The starting design is a 93-residue helical minibinder modelled against small ribosomal subunit protein bS6 from Alphaproteobacteria.

Target sequence: MLYESVFIFSGQMTPKSAETKFNSLKEKINKSGGKILKTESWGLRSLAYKIKKNSKGYYYLINSECDAKVLNEFDNLVKLDDDFLRFFNLKIKSVDKNPSQLDESNVKENSYEKQSIR

Starting binder sequence: GEQAALRAVATARAAFAEFKEVVANHPDDKDLHYLLPKLDRPMKILSRHEKLMKEVKDPDDLETVVTLVVTLAEMITEKINRIIKRVRELDAN

Modelled complex:
């Protein structure tokens, strides 16, 4: 089954701690026999509502091919881990492996994103 | 709530439609044409979650998907508007 999952971690974490937590969740998917097809890091963003007393969160996206059982474990981790603010999972029909414009981890030089064409 | 998310989605769709017109008006601009599929991808992500938002019945699940939809829509709109603003600044020179 193909999934699109969004992870929101406490904005009170350091960027490195959030990345480490994200990597640990990726590893859980890999160890379950799942496949990571794409990841995106959307950075630190304001939350529409406070979640566990946080006004900001780190957003990450994974597109994966895996068993739903491993993703159900993430629902439990949200309940137990104060730094794991939200987990959202959607079954999808296809994955575009190319990164989206929201992904901050694959920034490339482009005249309209960094520097004018001057 | 859900109505705020729907308005944010509409704003993002309008921004993306304007961006497509900007790209069409700059047929030889490789940087703009490169950005078109990169912005279309998050629009598709947004549309998938908007569809789910309209189908969710559990209030806690609804709150979660509404938060995600608003955030996605606002991030997309912000990126598109920055690009369009930059294009217009360069065109004015």

The binder lays its second and third helices across the target's β-sheet. Binder I45, H49, L52, V65, L68, L72 and M75 cover a largely hydrophobic surface that includes target V6, W42, L61, F88 and L90. Binder residues 38 to 42 follow the target loop around Q101, while binder D29, D31, L32 and V87 help surround target Y112.

All structures and outcomes here are computed rather than measured, with each effect on binding assessed from a predicted complex. Each candidate is compared with the parent sequence, the best design up to that point.

## Candidate 1: Y34W

Binder Y34, on helix 2, only grazes target K108 and N110. Replacing it with tryptophan is predicted to be neutral, and the parent sequence stands. The larger ring rests against target N110, but that contact with a polar loop apparently adds little.

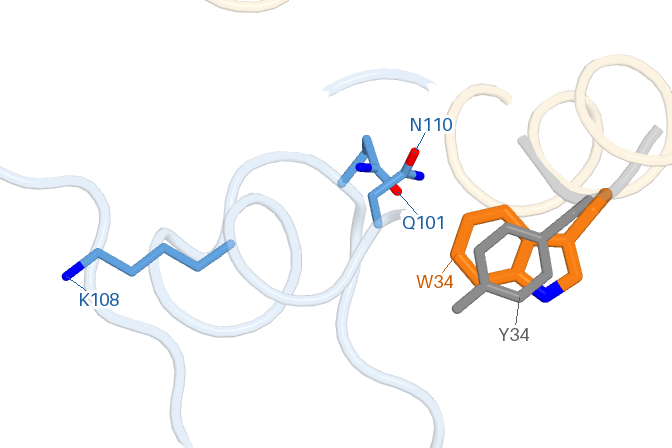
Y34W near target Q101, K108 and N110, with the old side chain in gray, the new one in orange and target residues in blue. In every panel, a dashed line is a polar contact in that particular model; the description keeps to bonds found in a majority of the models.

## Candidate 2: D29T

D29 sits in a binder loop and hydrogen-bonds to target Y112. The threonine variant scores level with the parent sequence and is not kept. T29 makes no lasting target contact, and binder D31 loses its hydrogen bonds to target S111. These bonds may be dispensable, or offset by new ones from binder Y34 to target N110 and E113.

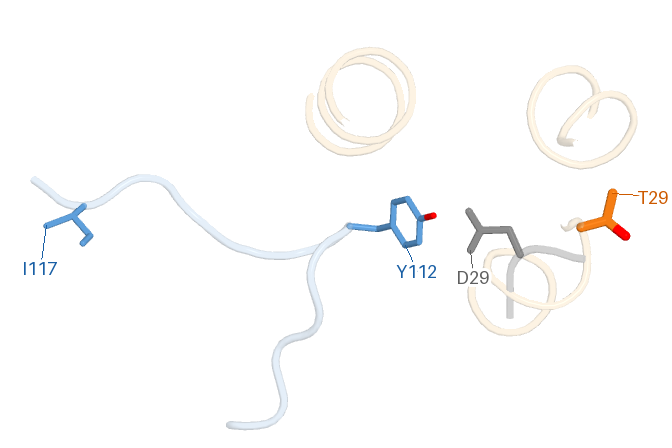
D29T with target Y112 and I117.

## Candidate 3: M75W

Binder M75, on helix 3, nestles against target W42, R45 and L102. Tryptophan here is disfavored by the calculation, so methionine stays. The variant cannot be placed reliably on the target, leaving its contacts unknown. Possibly a rigid indole does not fit where a flexible methionine does.

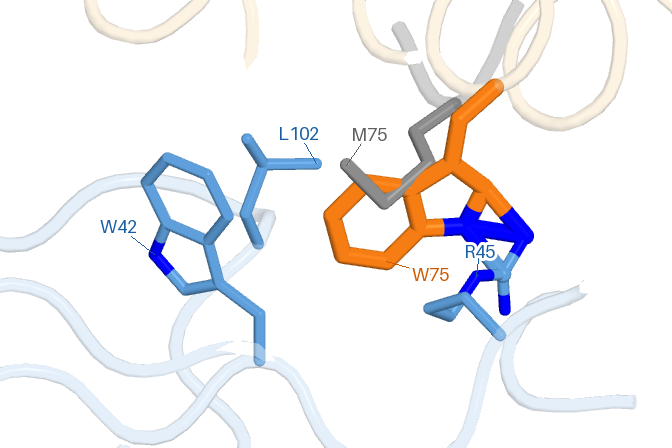
M75W with target W42, R45 and L102.

## Candidate 4: T67Q

Binder T67, also on helix 3, scarcely reaches target A48, Y49 and Y59. The mutation to glutamine is predicted to be beneficial and joins the parent sequence. Q67 lies against target L47, A48 and I51 and hydrogen-bonds to the backbone of A48 and Y49. Its extra length probably closes a gap to this loop that threonine cannot span.

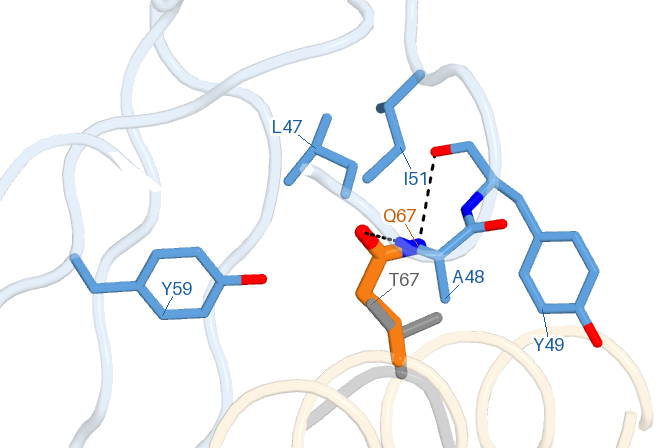
T67Q with target L47, A48, Y49, I51 and Y59.

## Candidate 5: K38R

Binder K38, on helix 2, touches target Q101, shares a backbone hydrogen bond with it and forms a salt bridge with target E113. The arginine variant scores far above the parent sequence and replaces it, carrying T67Q along.

R38 gives up the salt bridge but keeps the backbone bond, contacts target P99, and hydrogen-bonds to target Q101 and the backbone of N106. Since the charge is unchanged, the gain likely comes from the guanidinium group, which can donate hydrogen bonds in several directions within the loop.

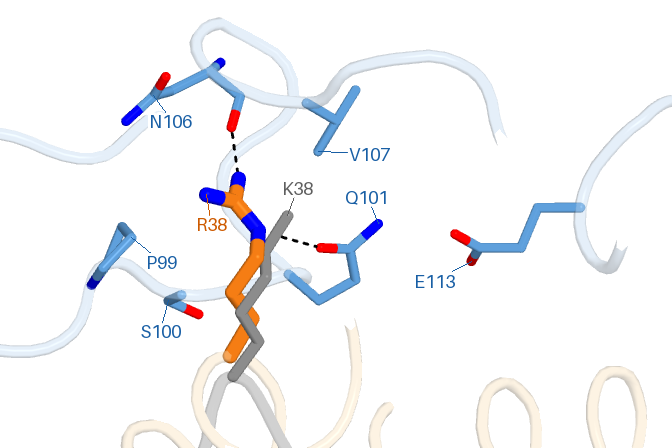
Binder K38R with target P99, S100, Q101, N106, V107 and E113.

## Candidate 6: L35Q

One helical turn away, binder L35 leans on target Q101 and N110. Glutamine is predicted to destabilize the complex and is set aside. Q35 hydrogen-bonds to target Q101 and the backbone of E109, but this may not repay the cost of taking an amide out of water. Binder D31 also loses its bonds to target S111, although D29T tolerates that same loss.

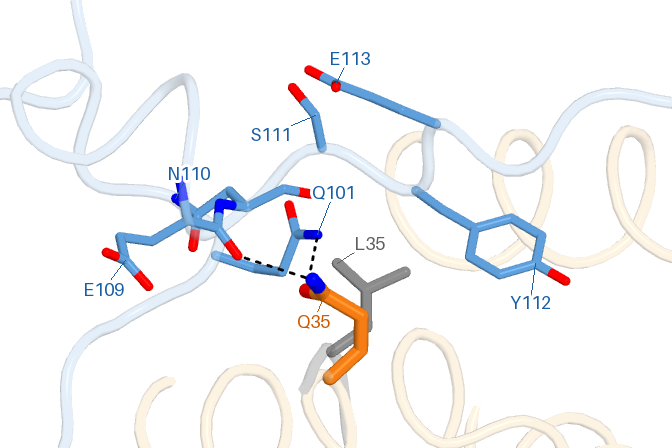
L35Q with target Q101 and E109 through E113.

## Candidate 7: P37H

Binder P37 lies within helix 2 and touches target N98. With histidine here, the design is expected to be a much weaker binder, and proline remains. H37 only brushes target N98 and P99, while neighboring contacts shift, with binder L35 leaving target Q101 and binder R41 leaving target P99. Either the added bulk or the loss of proline's backbone constraint could be responsible.

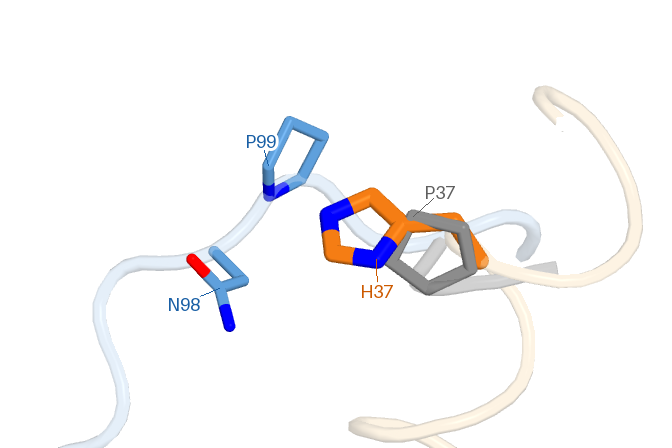
P37H with target N98 and P99.

## Candidate 8: P37G

Glycine at the same binder position removes the ring that meets target N98. This mutation is predicted to be strongly deleterious and is dropped. G37 has no persistent target contact, and its neighbors rearrange much as they do with histidine. Since a larger and a smaller residue both fare badly, the likely cause is losing proline itself, which may shape this stretch of helix.

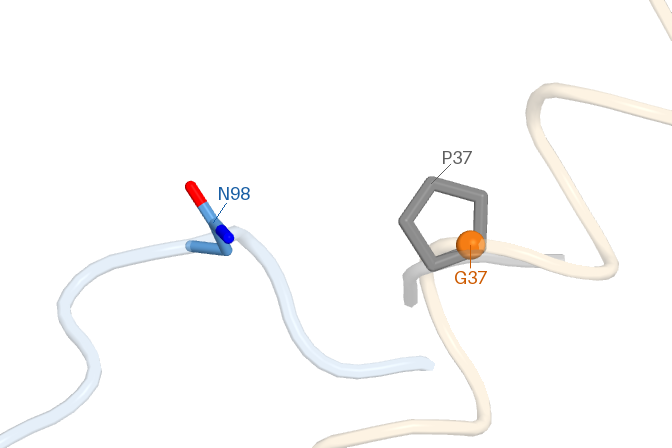
P37G with target N98.

## Candidate 9: Q67L

In the parent sequence, binder Q67 contacts target L47, A48, Y49 and I51 and hydrogen-bonds to the Y49 backbone. Leucine scores about the same, so glutamine is retained. L67 still reaches target A48 and Y49, without hydrogen bonds. This suggests that the advantage over threonine owes more to reach than to the amide specifically.

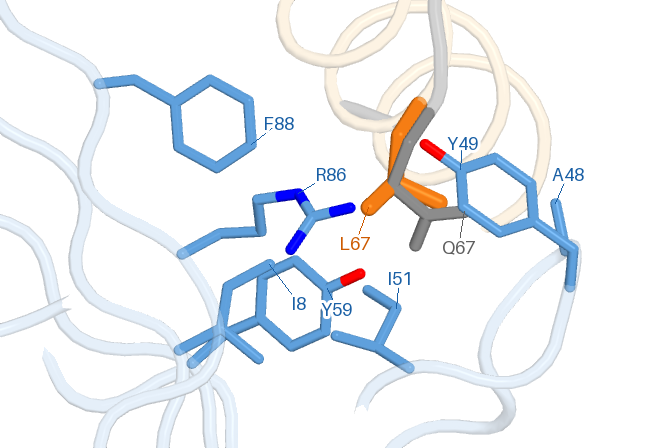
Q67L with target I8, A48, Y49, I51, Y59, R86 and F88.

## Candidate 10: R38V

Binder R38 engages target P99, Q101 and N106. Valine is strongly disfavored by the calculation, and arginine stays. V38 merely touches target Q101, with no hydrogen bonds left, even between the backbones. A short, branched side chain seems unable to hold this loop.

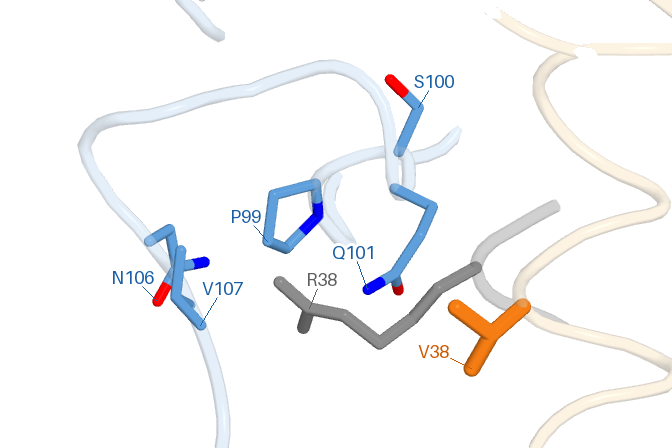
R38V with target P99, S100, Q101, N106 and V107.

## Candidate 11: E63A

Binder E63, on helix 3, rests against target Y49 and hydrogen-bonds to it through the binder backbone. Alanine is predicted to be neutral and is not adopted. A63 loses the packing but preserves the hydrogen bond, which needs no side chain. The glutamate therefore appears to contribute little in this parent sequence.

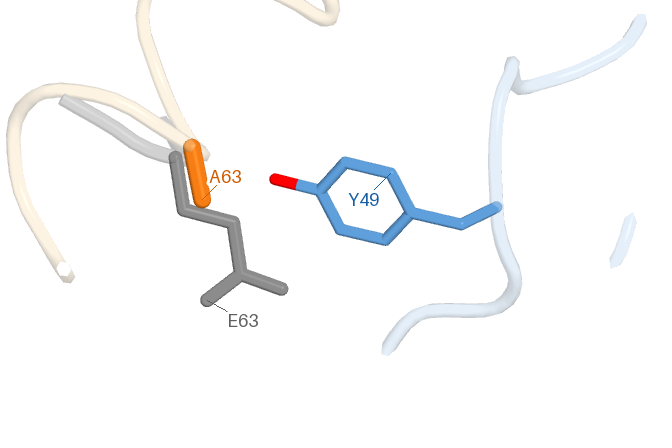
E63A with target Y49.

## Candidate 12: V87P

Binder V87, late in helix 3, touches target Y112. The proline variant scores below the parent sequence and is discarded. P87 makes no stable contact with the target, and distant contacts change too, including loss of the bond between binder E63 and target Y49. Proline lacks the backbone NH used in helical hydrogen bonding, so it probably distorts this helix.

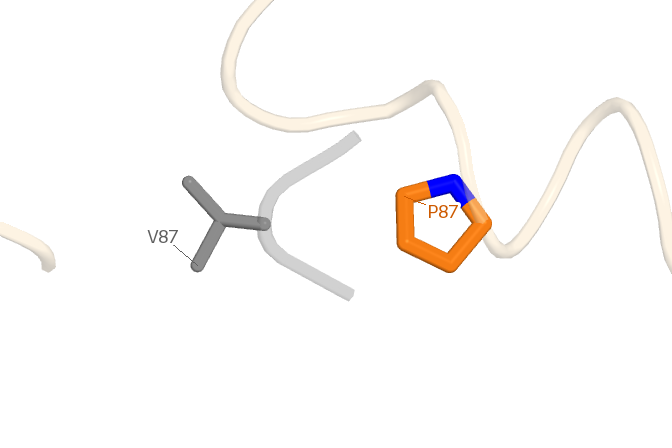
V87P, with the old binder laid onto the new pose and no target residue close enough to draw.

## Candidate 13: L32Y

Binder L32, early in helix 2, also sits against target Y112. Tyrosine is predicted to destabilize the complex greatly, so leucine is kept. Y32 finds no consistent partner on the target, and contacts shift as far away as binder L52, which leaves target L90. The larger, more polar ring may not fit the space beside target Y112.

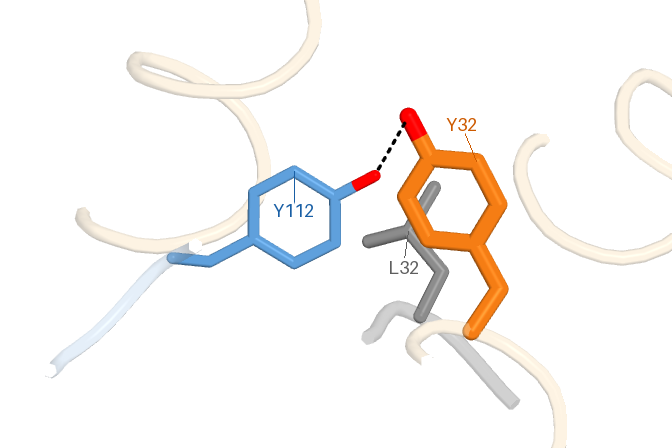
L32Y with target Y112.

## Candidate 14: L68I

Binder L68, on helix 3, meets V6 and F88 on the target's sheet. Isoleucine is favored by the calculation and enters the parent sequence alongside T67Q and K38R. I68 has the same partners, while binder E63 gains a salt bridge to target R86 and binder T71 a contact with target R45. The local contacts do not explain the gain, though different branching may subtly reseat the helix.

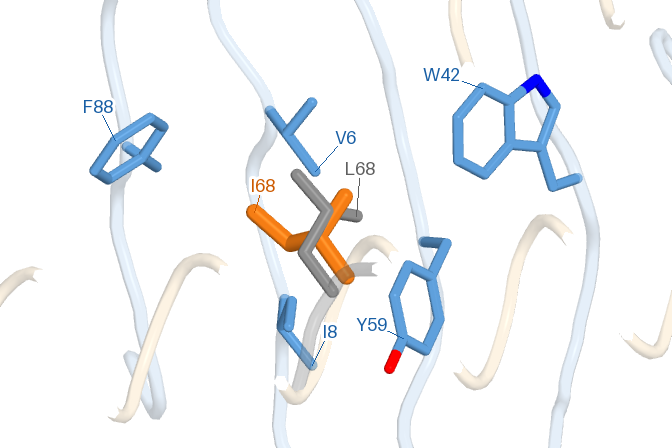
L68I with target V6, I8, W42, Y59 and F88.

## Candidate 15: R38L

In the updated parent sequence, binder R38 still touches target P99 and hydrogen-bonds to target Q101 and N106. The leucine variant is expected to be a far weaker binder and goes no further. L38 preserves the contacts with target P99 and Q101, including the bond between backbones, but its side chain cannot form hydrogen bonds. Together with the lysine and valine results, this points to arginine's hydrogen-bonding tip as the important feature.

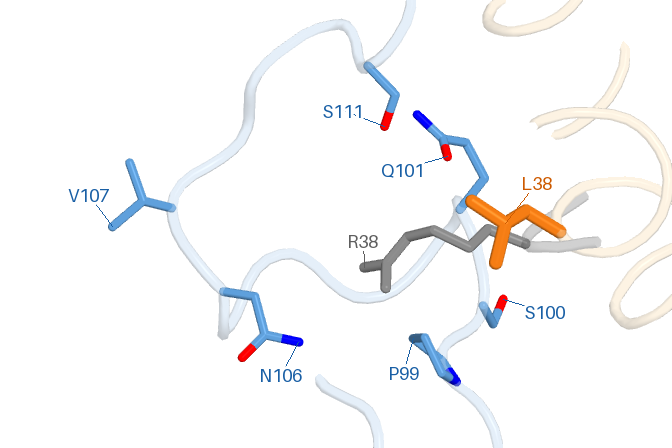
R38L with target P99, S100, Q101, N106, V107 and S111.

## Candidate 16: P42A

Binder P42, on helix 2, lies against target S100 and L102. Alanine is neither favored nor disfavored by the calculation, leaving the parent sequence unchanged. A42 keeps the contact with target L102, so a small nonpolar residue may suffice. Binder P37 also parts from target N98 at no evident cost, which supports the idea that P37 matters mainly for backbone shape.

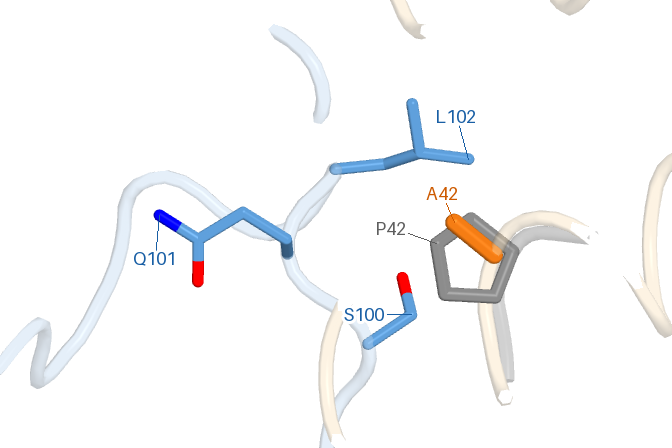
P42A with target S100, Q101 and L102.

## Candidate 17: V87M

This mutation swaps binder V87, next to target Y112, for the longer methionine. It scores on a par with the parent sequence, and valine stays. M87 maintains the contact with target Y112. Set beside V87P, this suggests that the position tolerates different hydrophobic shapes as long as they are compatible with the helix.

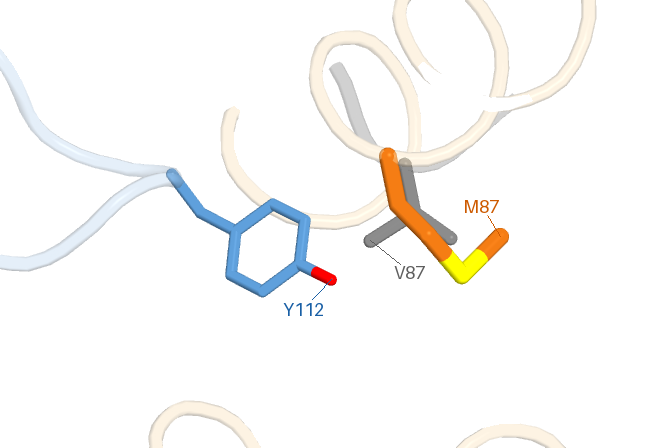
V87M with target Y112.

## The best design and what bS6 wants

The best design combines T67Q, K38R and L68I. It scores far above the starting design, and its interface is predicted with confidence.

Final binder sequence: GEQAALRAVATARAAFAEFKEVVANHPDDKDLHYLLPRLDRPMKILSRHEKLMKEVKDPDDLETVVQIVVTLAEMITEKINRIIKRVRELDAN

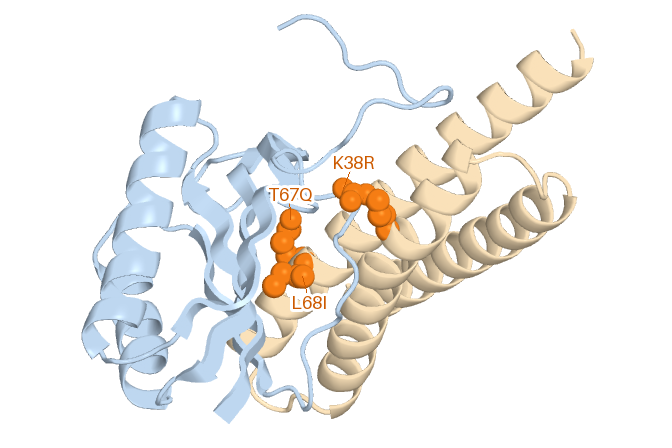
The whole final complex, with the target in pale blue, the binder in pale orange and the side chains of T67Q, K38R and L68I as orange spheres.

Along the target loop from P99 to N106, the predictions strongly favor arginine at binder position 38, apparently for hydrogen bonds that neither lysine's charge nor a hydrophobic side chain replaces. Nearby on the binder, they favor proline over histidine or glycine at 37, and leucine over glutamine at 35.

Over the sheet, the predictions favor a well-fitted hydrophobic binder face, with isoleucine at 68 against target V6 and F88, and methionine rather than tryptophan at 75 beside target W42. Binder position 67 does best with a side chain long enough to reach target A48 and Y49, whether glutamine or leucine. Around target Y112, the calculation prefers leucine to tyrosine at binder position 32, and valine or methionine to proline at 87.

Binder positions 29, 34, 42 and 63 each tolerate the one substitution tried, although E63A is tested before the salt bridge to target R86 appears. The changes that the predictions warn against are bulky aromatics at 32 and 75, a polar amide at 35, proline at 87, and giving up the binder's P37 or R38.